Problem Set: Binder Swaps Against an Anti-Sigma-B Factor Antagonist

The target is the anti-sigma-B factor antagonist from Fundidesulfovibrio, possibly one domain of it: MNVMENMFGPVAVVTPLNPRLDAASCAAFRDRLEQVLDRGHELVVVDLSAVEFMDSTGLSAILRALRALAGRGRLACAGVRAGVRKLLEVTKLDQGLLDIHPDAETAARALAQGREARP

The binder is a 73-residue miniprotein, which begins as: SHFYERLIARGRRLLAILDRLQDPLVENLRAAVREFLRLARGGGDAEELERFARDLDVIVAEIKEIDEEKQRQ

Folding the sequences together gives this model.
Amino acid sequence: MNVMENMFGPVAVVTPLNPRLDAASCAAFRDRLEQVLDRGHELVVVDLSAVEFMDSTGLSAILRALRALAGRGRLACAGVRAGVRKLLEVTKLDQGLLDIHPDAETAARALAQGREARP
Amino acid sequence: SHFYERLIARGRRLLAILDRLQDPLVENLRAAVREFLRLARGGGDAEELERFARDLDVIVAEIKEIDEEKQRQ
Repeated sequence: MNVMENMFGPVAVVTPLNPRLDAASCAAFRDRLEQVLDRGHELVVVDLSAVEFMDSTGLSAILRALRALAGRGRLACAGVRAGVRKLLEVTKLDQGLLDIHPDAETAARALAQGREARP
Repeated sequence: SHFYERLIARGRRLLAILDRLQDPLVENLRAAVREFLRLARGGGDAEELERFARDLDVIVAEIKEIDEEKQRQ
């Protein structure tokens, strides 16, 4: 399974390329998120635009990264498709705590701008 | 039925777990478990309820593990 990593200014953009993020396919994604956080990145976008389906295992990896960044950074998701959006809706995680944007560029700009808005 | 009673019991256990956790996501997950219970009590679709229950089990377990790791520090 391939996971792409790019920088958009101060923001690390992590892009799982497998159309499924589930128990069978999620390990590389989870490990890459951990590596990104271990390198000290504070602003992270998970670009889900290639992901057609995600189960709770995939969501758990994102939540662990979100919680690991608490107090030192921010995580946003981008490109959430219908199969992923449904999971976020039933778990109520689309309601306030998980920052969701239409695409990675928009998400990255929002995170970079939010950081700059802190006096 | 016995099936829906077991689903309701699963939802109650999840609420009990969430009641003991200190995490920002607890309120969102509590709301999700309450919606699950509403559907189970109303006789909702069995297959959809089983998927919902499995997703909640995994997510609540993850948050519980994160909370326990913080308490060990």

Every structure below is computed, and wherever this text speaks of binding it reports a computed prediction, not a measurement.

1. Problem: A basic question to begin: what is E62->V predicted to do to affinity for the target, with the starting design as the incumbent? Solution: It reduces it. E62 sits on the binder's helix 3, where it rests against the target's S60 and forms a salt bridge with the target's R64. V62 still touches S60 and adds a contact with the target's L63, but it has no charge to offer R64. The lost ion pair probably costs more than the new greasy contact returns. The incumbent stays as it was, with E62.

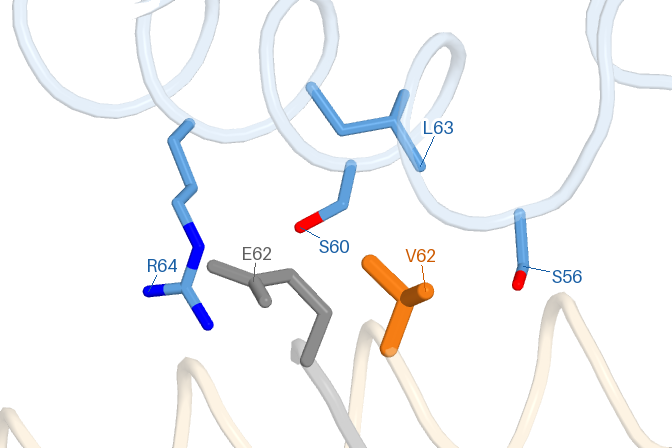
Close-up of E62->V with the target's S56, S60, L63 and R64; the old side chain is gray, the new one orange and the target's residues blue. Throughout, dashed lines are the polar contacts of just the one model drawn; the text goes by what most predictions agree on, which may be fewer bonds.

2. Problem: Is E35->D predicted to weaken binding? Solution: No, it strengthens it. Residue 35 lies on the binder's helix 2, near the target's K92. In the incumbent, E35 makes only slight contact with that lysine. D35 forms a salt bridge with it, and the binder's N28 also gains a contact with the target's L97. Both acids are negative, so charge alone does not separate them; the shorter aspartate is probably the better fit for pairing with K92 here. D35 is carried forward in the new incumbent.

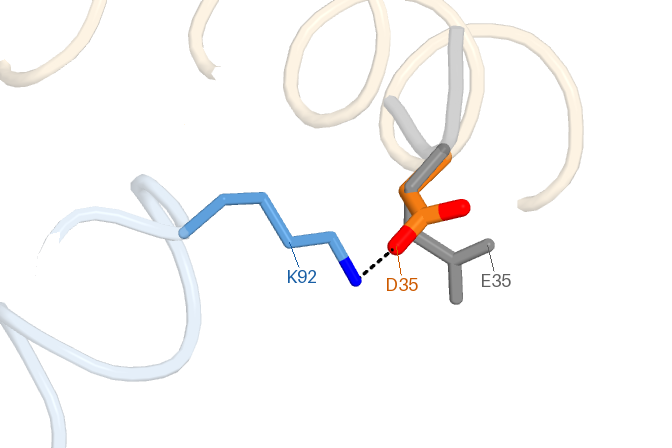
Close-up of E35->D with the target's K92.

3. Problem: What is the predicted binding outcome of F52->W? Solution: A reduction. F52, on the binder's helix 3, lies against the target's V90. W52 keeps that contact and adds a hydrogen bond from its side chain to the backbone of V90. Elsewhere, the binder's D55 loses its hydrogen bond to the target's S56. Both side chains are aromatic, but tryptophan is larger, and its extra bulk may disturb the neighboring contacts. The incumbent keeps F52.

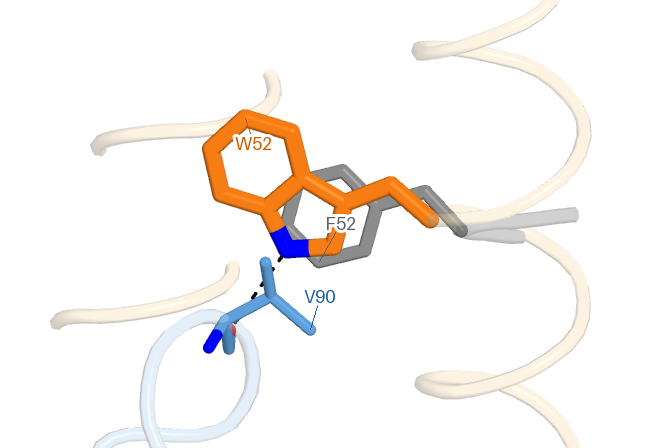
Close-up of F52->W with the target's V90.

4. Problem: How would predicted binding to the target shift if the binder took on D55->H? Solution: It would probably not shift. D55, on helix 3 of the binder, hydrogen-bonds to the target's S56 and touches both S56 and L87. H55 gives up the hydrogen bond but keeps those two neighbors, and it also reaches the target's own D55. Meanwhile the binder's K70 comes close to the target's R67, a pairing of like charges. The new contact may roughly offset what is lost. With no predicted gain, the swap is not carried forward and D55 remains.

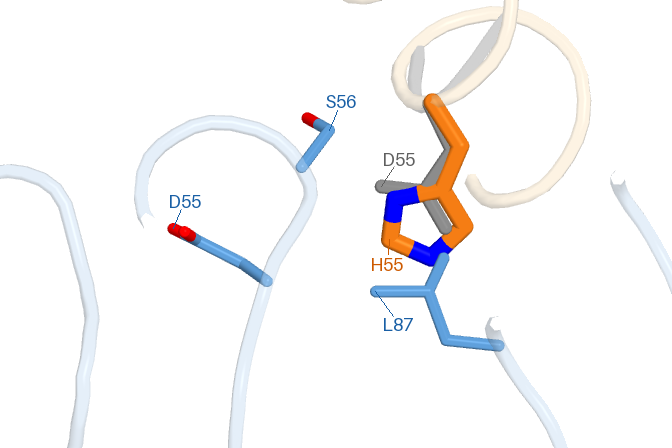
Close-up of D55->H with the target's D55, S56 and L87.

5. Problem: What is A32->G predicted to do to affinity for the target? Solution: It reduces it. A32 is on the binder's helix 2, where its small side chain sits against the target's T91. Glycine has no side chain to put there, and G32 is left with only faint contact with the target's V90 and K92. The likely reason is the simplest one: a small but useful nonpolar contact has been removed. The incumbent keeps A32.

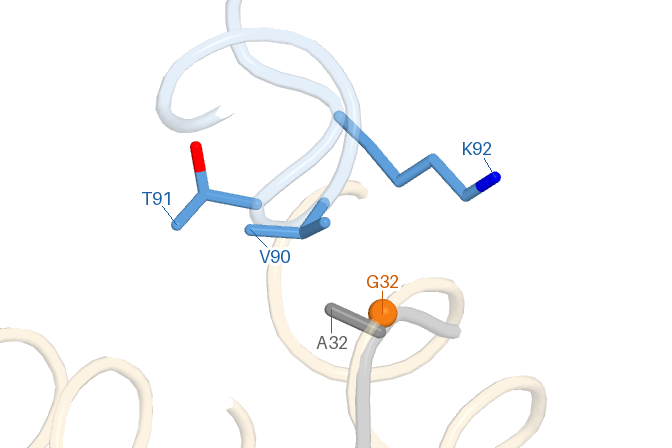
Close-up of A32->G with the target's V90, T91 and K92.

6. Problem: Is I59->L predicted to weaken binding? Solution: No, it strengthens it. I59, on the binder's helix 3, touches the target's S56, L59 and L63. L59 of the binder keeps S56 and L59, trades L63 for S60 and adds T91. Around it, the binder's E62 gains a salt bridge with the target's R30 and a hydrogen bond to S60. On the debit side, the binder's L25 loses its contact with L93, and K70 again sits near R67. Leucine and isoleucine are equally greasy and equal in size, so the difference probably lies in the shape of the side chain. L59 joins D35 in the new incumbent.

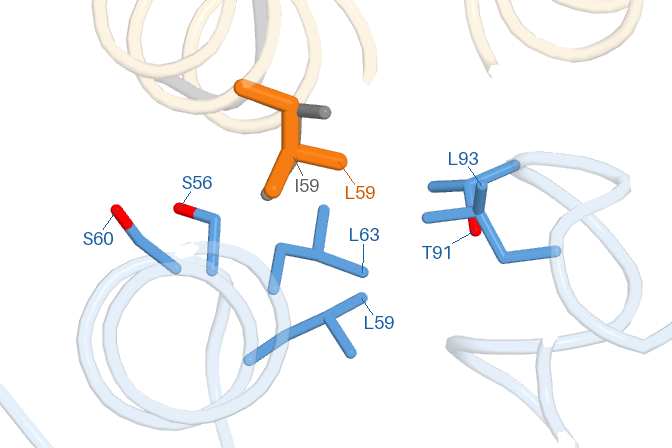
Close-up of I59->L with the target's S56, L59, S60, L63, T91 and L93.

7. Problem: What is the predicted binding outcome of F52->W, now that the incumbent carries L59? Solution: A large reduction. As in trial 3, W52 stays against the target's V90 and hydrogen-bonds to its backbone. This time the losses fall on other neighbors: the binder's L59 no longer touches the target's S60, and E62 no longer hydrogen-bonds to it. The extra hydrogen bond again fails to pay its way, and the larger ring system is again a plausible cause. F52 stays in the incumbent.

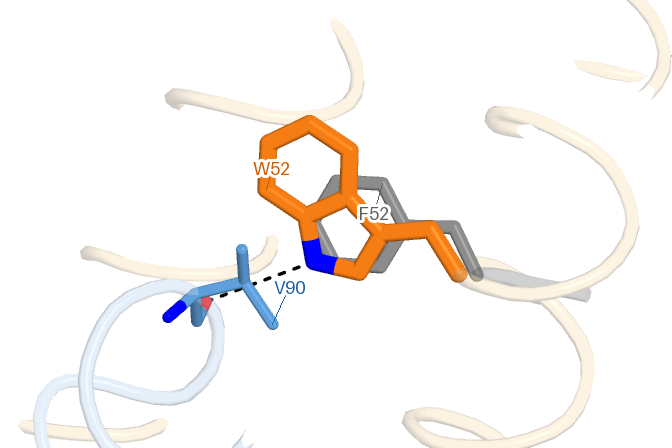
Close-up of F52->W, made alongside L59, with the target's V90.

8. Problem: How would predicted binding to the target shift if the binder took on D55->N? Solution: It would likely weaken. D55 hydrogen-bonds to the target's S56 and touches S56 and L87. N55 keeps all of this, and adds a hydrogen bond from its side chain to the backbone of S56 and another from its own backbone to S56. The one recorded loss is at a distance, where the binder's E62 gives up its salt bridge with the target's R30. On paper the local contacts look richer, so they do not explain the weaker prediction. The incumbent keeps D55.

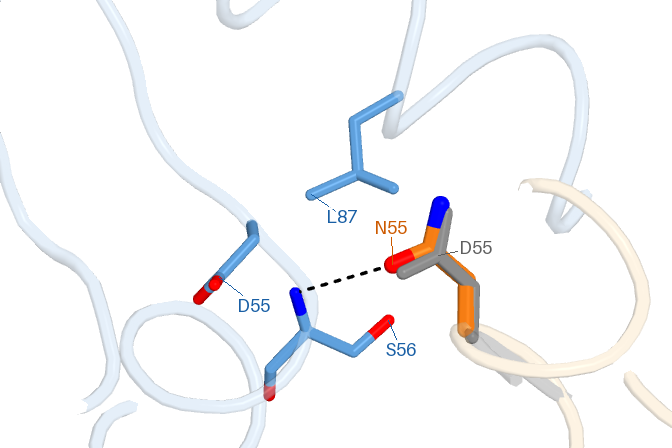
Close-up of D55->N with the target's D55, S56 and L87.

9. Problem: What is Q22->D + D55->V + D57->E + K70->R predicted to do to affinity for the target? Solution: It raises it. Residues 22, in a loop, and 57, on helix 3, have no steady contact with the target before or after. V55 gives up the hydrogen bond to the target's S56 and keeps only L87, a nonpolar partner that suits valine. R70, like K70, remains near the target's R67 with the same charge. Elsewhere, the binder's L25 regains L93, while L59 and I63 both reach the target's L63; L59 lets go of S56 and S60, and E62 loses R30. More greasy contact around L63 may help, but the four swaps arrive together and none can be credited alone. All four are carried forward.

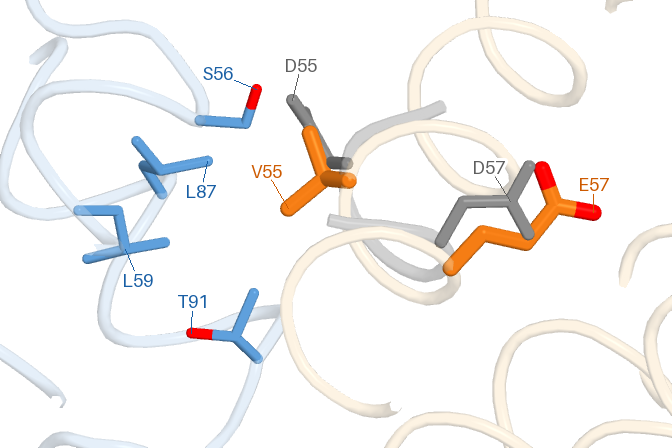
Close-up of D55->V and D57->E with the target's S56, L59, L87 and T91.

10. Problem: Is A31->D + A32->L + V55->F + E69->K predicted to weaken binding? Solution: Yes, by a large margin. In the incumbent, A31 and A32 on helix 2 touch the target's K92 and T91 respectively, while on helix 3 V55 touches L87 and E69 forms a salt bridge with R64. With the four swaps in place, the model does not settle on a dependable placement of the binder, so no new contacts can be read. E69->K does put a positive charge where a negative one had paired with an arginine, which is a plausible contributor, but the trial cannot separate the four. None is kept.

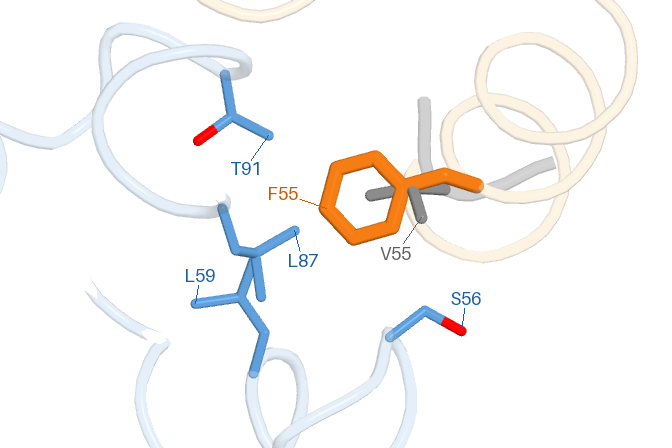
Close-up of V55->F with the target's S56, L59, L87 and T91.

11. Problem: What is the predicted binding outcome of N28->S + A31->V + D35->Y + L59->I? Solution: A large reduction. N28, on helix 2, uses its side chain to hydrogen-bond to the backbone of the target's K92 and Q95. A31 touches K92, D35 forms a salt bridge with it, and L59 on helix 3 sits among the target's L59, L63 and T91. After the swaps the binder's position is too uncertain for its contacts to be trusted. Tyrosine cannot supply the negative charge that D35 brings to K92, which may be part of the cost, though the blame cannot be divided. The incumbent is unchanged.

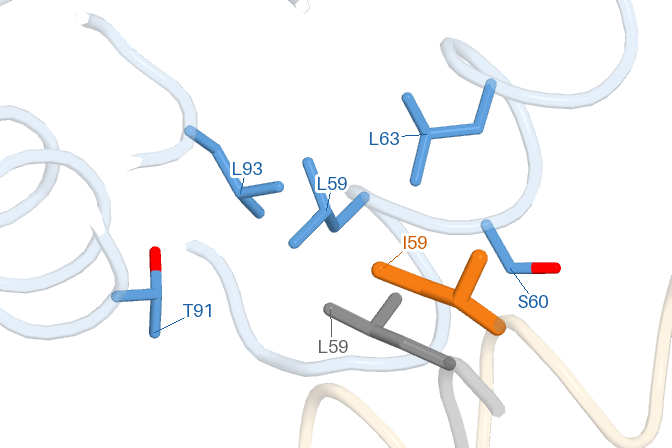
Close-up of L59->I with the target's L59, S60, L63, T91 and L93.

12. Problem: How would predicted binding to the target shift if the binder took on V58->H? Solution: It would likely weaken. V58, on helix 3, lies against the target's S56. H58 keeps that contact, adds a hydrogen bond to S56 and reaches T57. Yet three greasy residues of the binder each lose a partner: L25 loses L93, L59 loses L63 and I63 loses R67. Histidine is bulkier and more polar than valine, and probably upsets the surrounding contacts more than its hydrogen bond repays. V58 stays.

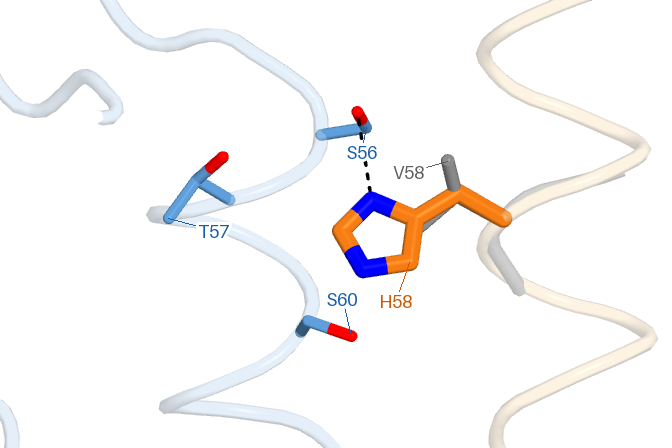
Close-up of V58->H with the target's S56, T57 and S60.

13. Problem: What is D23->N predicted to do to affinity for the target? Solution: It reduces it, and by a lot. D23 sits in a loop of the binder, touching the target's R67 and forming a salt bridge with it. N23 is nearly the same size and still touches R67, but it is neutral, so the salt bridge goes. The binder's D67 forms one with R67 instead, and N28 gains L97. Against that, P24 loses L97, and L25 loses both R67 and L93. The missing charge at position 23 is the likely root of the loss. D23 stays in the incumbent.

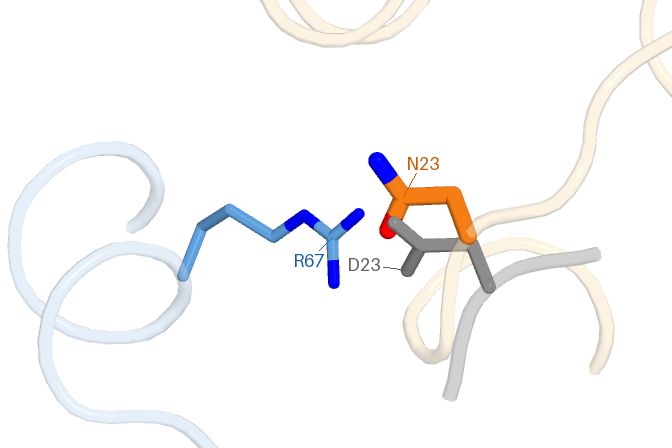
Close-up of D23->N with the target's R67.

14. Problem: Is L25->Y + F52->K + E62->P + R70->Q predicted to weaken binding? Solution: Yes, by a large margin. L25, on helix 2, has the widest reach in the incumbent, touching the target's L63, L66, R67, L93 and L97. F52 covers V90, E62 holds R64 by a salt bridge and also touches L63, and R70 sits near the like-charged R67. Once all four change, the model gives no reliable placement, so the new contacts are unknown. Two greasy side chains become more polar and a paired acid disappears, any of which could hurt, but the effects cannot be told apart. None is carried forward.

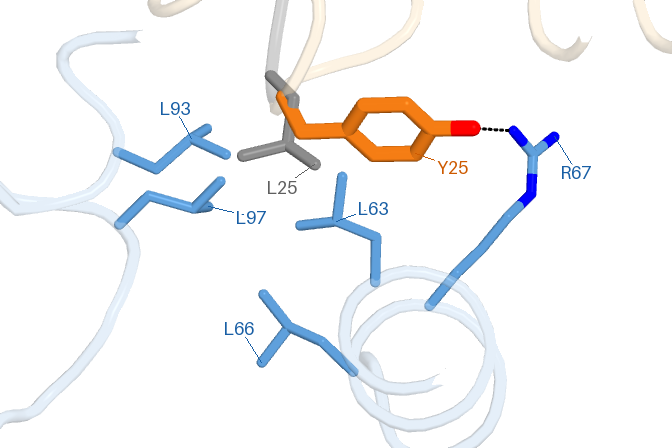
Close-up of L25->Y with the target's L63, L66, R67, L93 and L97.

15. Problem: What is the predicted binding outcome of E5->A? Solution: No meaningful shift. E5 lies on the binder's helix 1 and has no steady contact with the target, and neither does A5. Removing a charge that has no partner across the interface probably leaves little to gain or lose. The incumbent keeps E5.

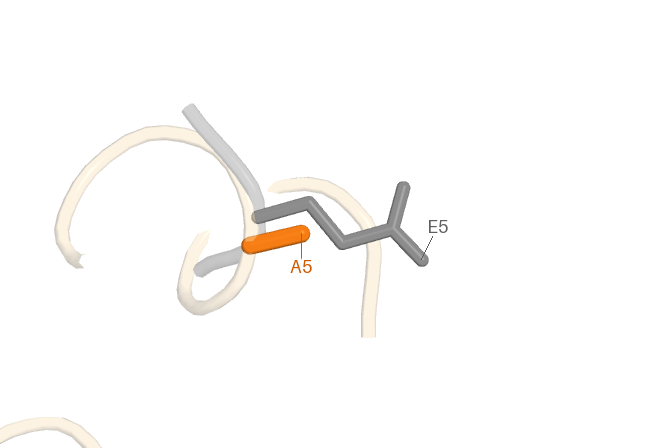
Close-up of E5->A, with no target residue near enough to be drawn.

16. Problem: How would predicted binding to the target shift if the binder took on E62->R? Solution: It would likely weaken, and greatly. E62 touches the target's L63 and R64 and forms a salt bridge with R64. R62 still touches L63, but now holds a positive charge close to that positive arginine. Attraction has probably become repulsion. Trial 1 removed the charge here and binding was also predicted to weaken; this swap reverses the charge. E62 remains.

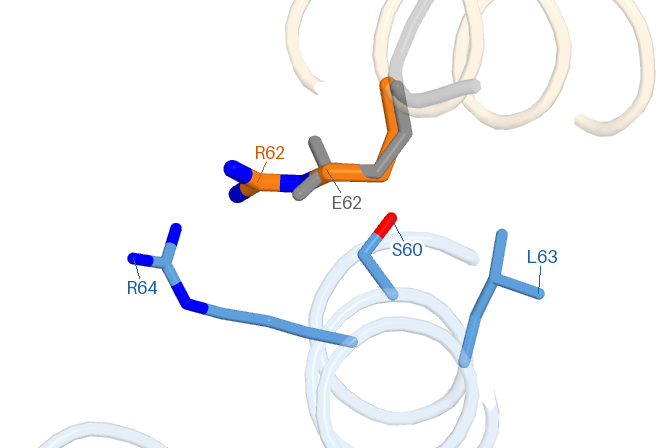
Close-up of E62->R with the target's S60, L63 and R64.

17. Problem: What is D23->V + V58->Y + I63->V + R70->L predicted to do to affinity for the target? Solution: It reduces it, by a large margin. V23 has no steady contact, so the salt bridge with the target's R67 is gone. Y58 keeps S56 and adds T57 and S60. V63, one carbon shorter than isoleucine, no longer reaches L63 or R67, and L70 no longer sets a like charge beside R67. Nearby, P24 loses R67 and L97, and L25 loses R67. The loss of the negative charge at 23 is a likely contributor, given trial 13, but the other shares are unknown. The incumbent stands.

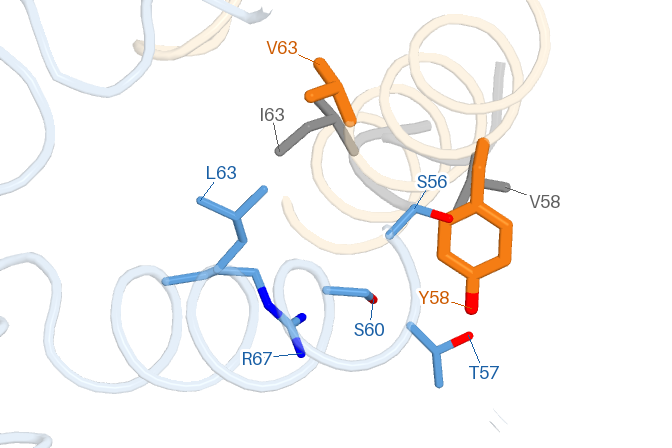
Close-up of V58->Y and I63->V with the target's S56, T57, S60, L63 and R67.

18. Problem: Is P24->Q + L25->S + V55->Y + L59->V predicted to weaken binding? Solution: Yes, by a large margin. Q24 and S25 have no steady contact, whereas P24 had touched the target's R67 and L97, and L25 five residues. Y55 gains D55, S56 and L59 beside L87, plus a side-chain hydrogen bond to the backbone of M54. V59 keeps L63, gains L93 and drops L59 and T91. The whole binder shifts: D23 loses R67, N28 loses its hydrogen bond to the backbone of K92, and E62 pairs with R67. Swapping greasy L25 for small, polar serine probably contributes, though the trial does not isolate it. None of the four is kept.

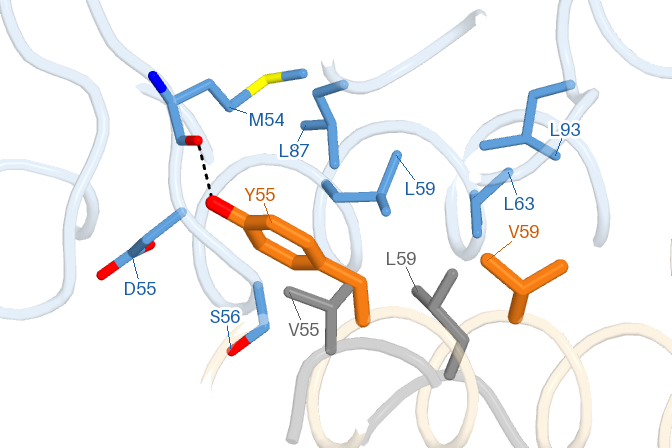
Close-up of V55->Y and L59->V with the target's M54, D55, S56, L59, L63, L87 and L93.

The best design overall is therefore the incumbent set in trial 9. It carries E35->D, I59->L, Q22->D, D55->V, D57->E and K70->R, and is predicted to bind far better than the starting design. Its sequence is: SHFYERLIARGRRLLAILDRLDDPLVENLRAAVRDFLRLARGGGDAEELERFARVLEVLVAEIKEIDEERQRQ

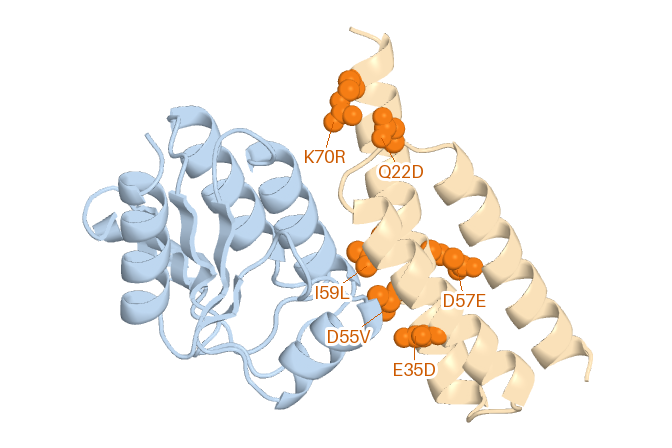
The whole final complex, with the target pale blue, the binder pale orange and the side chains that differ from the start shown as orange spheres.

What this target wants from a binder

The predictions favor acids placed opposite the target's basic residues. D23 facing R67 and E62 facing R64 are the clearest cases: neutral replacements alone are predicted to weaken binding at both, and a positive one at 62 does so greatly. At 35, aspartate is favored over glutamate for pairing with K92. E69 also pairs with R64, but it was changed only alongside other swaps.

Between these charges, the predictions favor greasy side chains of the right size. L25 spans L63, L66, R67, L93 and L97, though its replacements were tried only in groups. Leucine is favored over isoleucine at 59. Phenylalanine is favored over tryptophan at 52, against V90, and valine over histidine at 58, against S56. Alanine is favored over glycine at 32, beside T91. Position 55 is less settled: histidine is predicted to be neutral and asparagine worse, while valine appears in the best design but arrived with three other swaps.

N28, whose side chain hydrogen-bonds to the backbone of K92 and Q95, looks worth keeping, though no trial tests it alone. What the predictions advise against is neutralizing or reversing the acids that face R64 and R67, and enlarging F52 or V58 for the sake of one more hydrogen bond. In these trials, an added hydrogen bond did not make up for disturbed neighbors.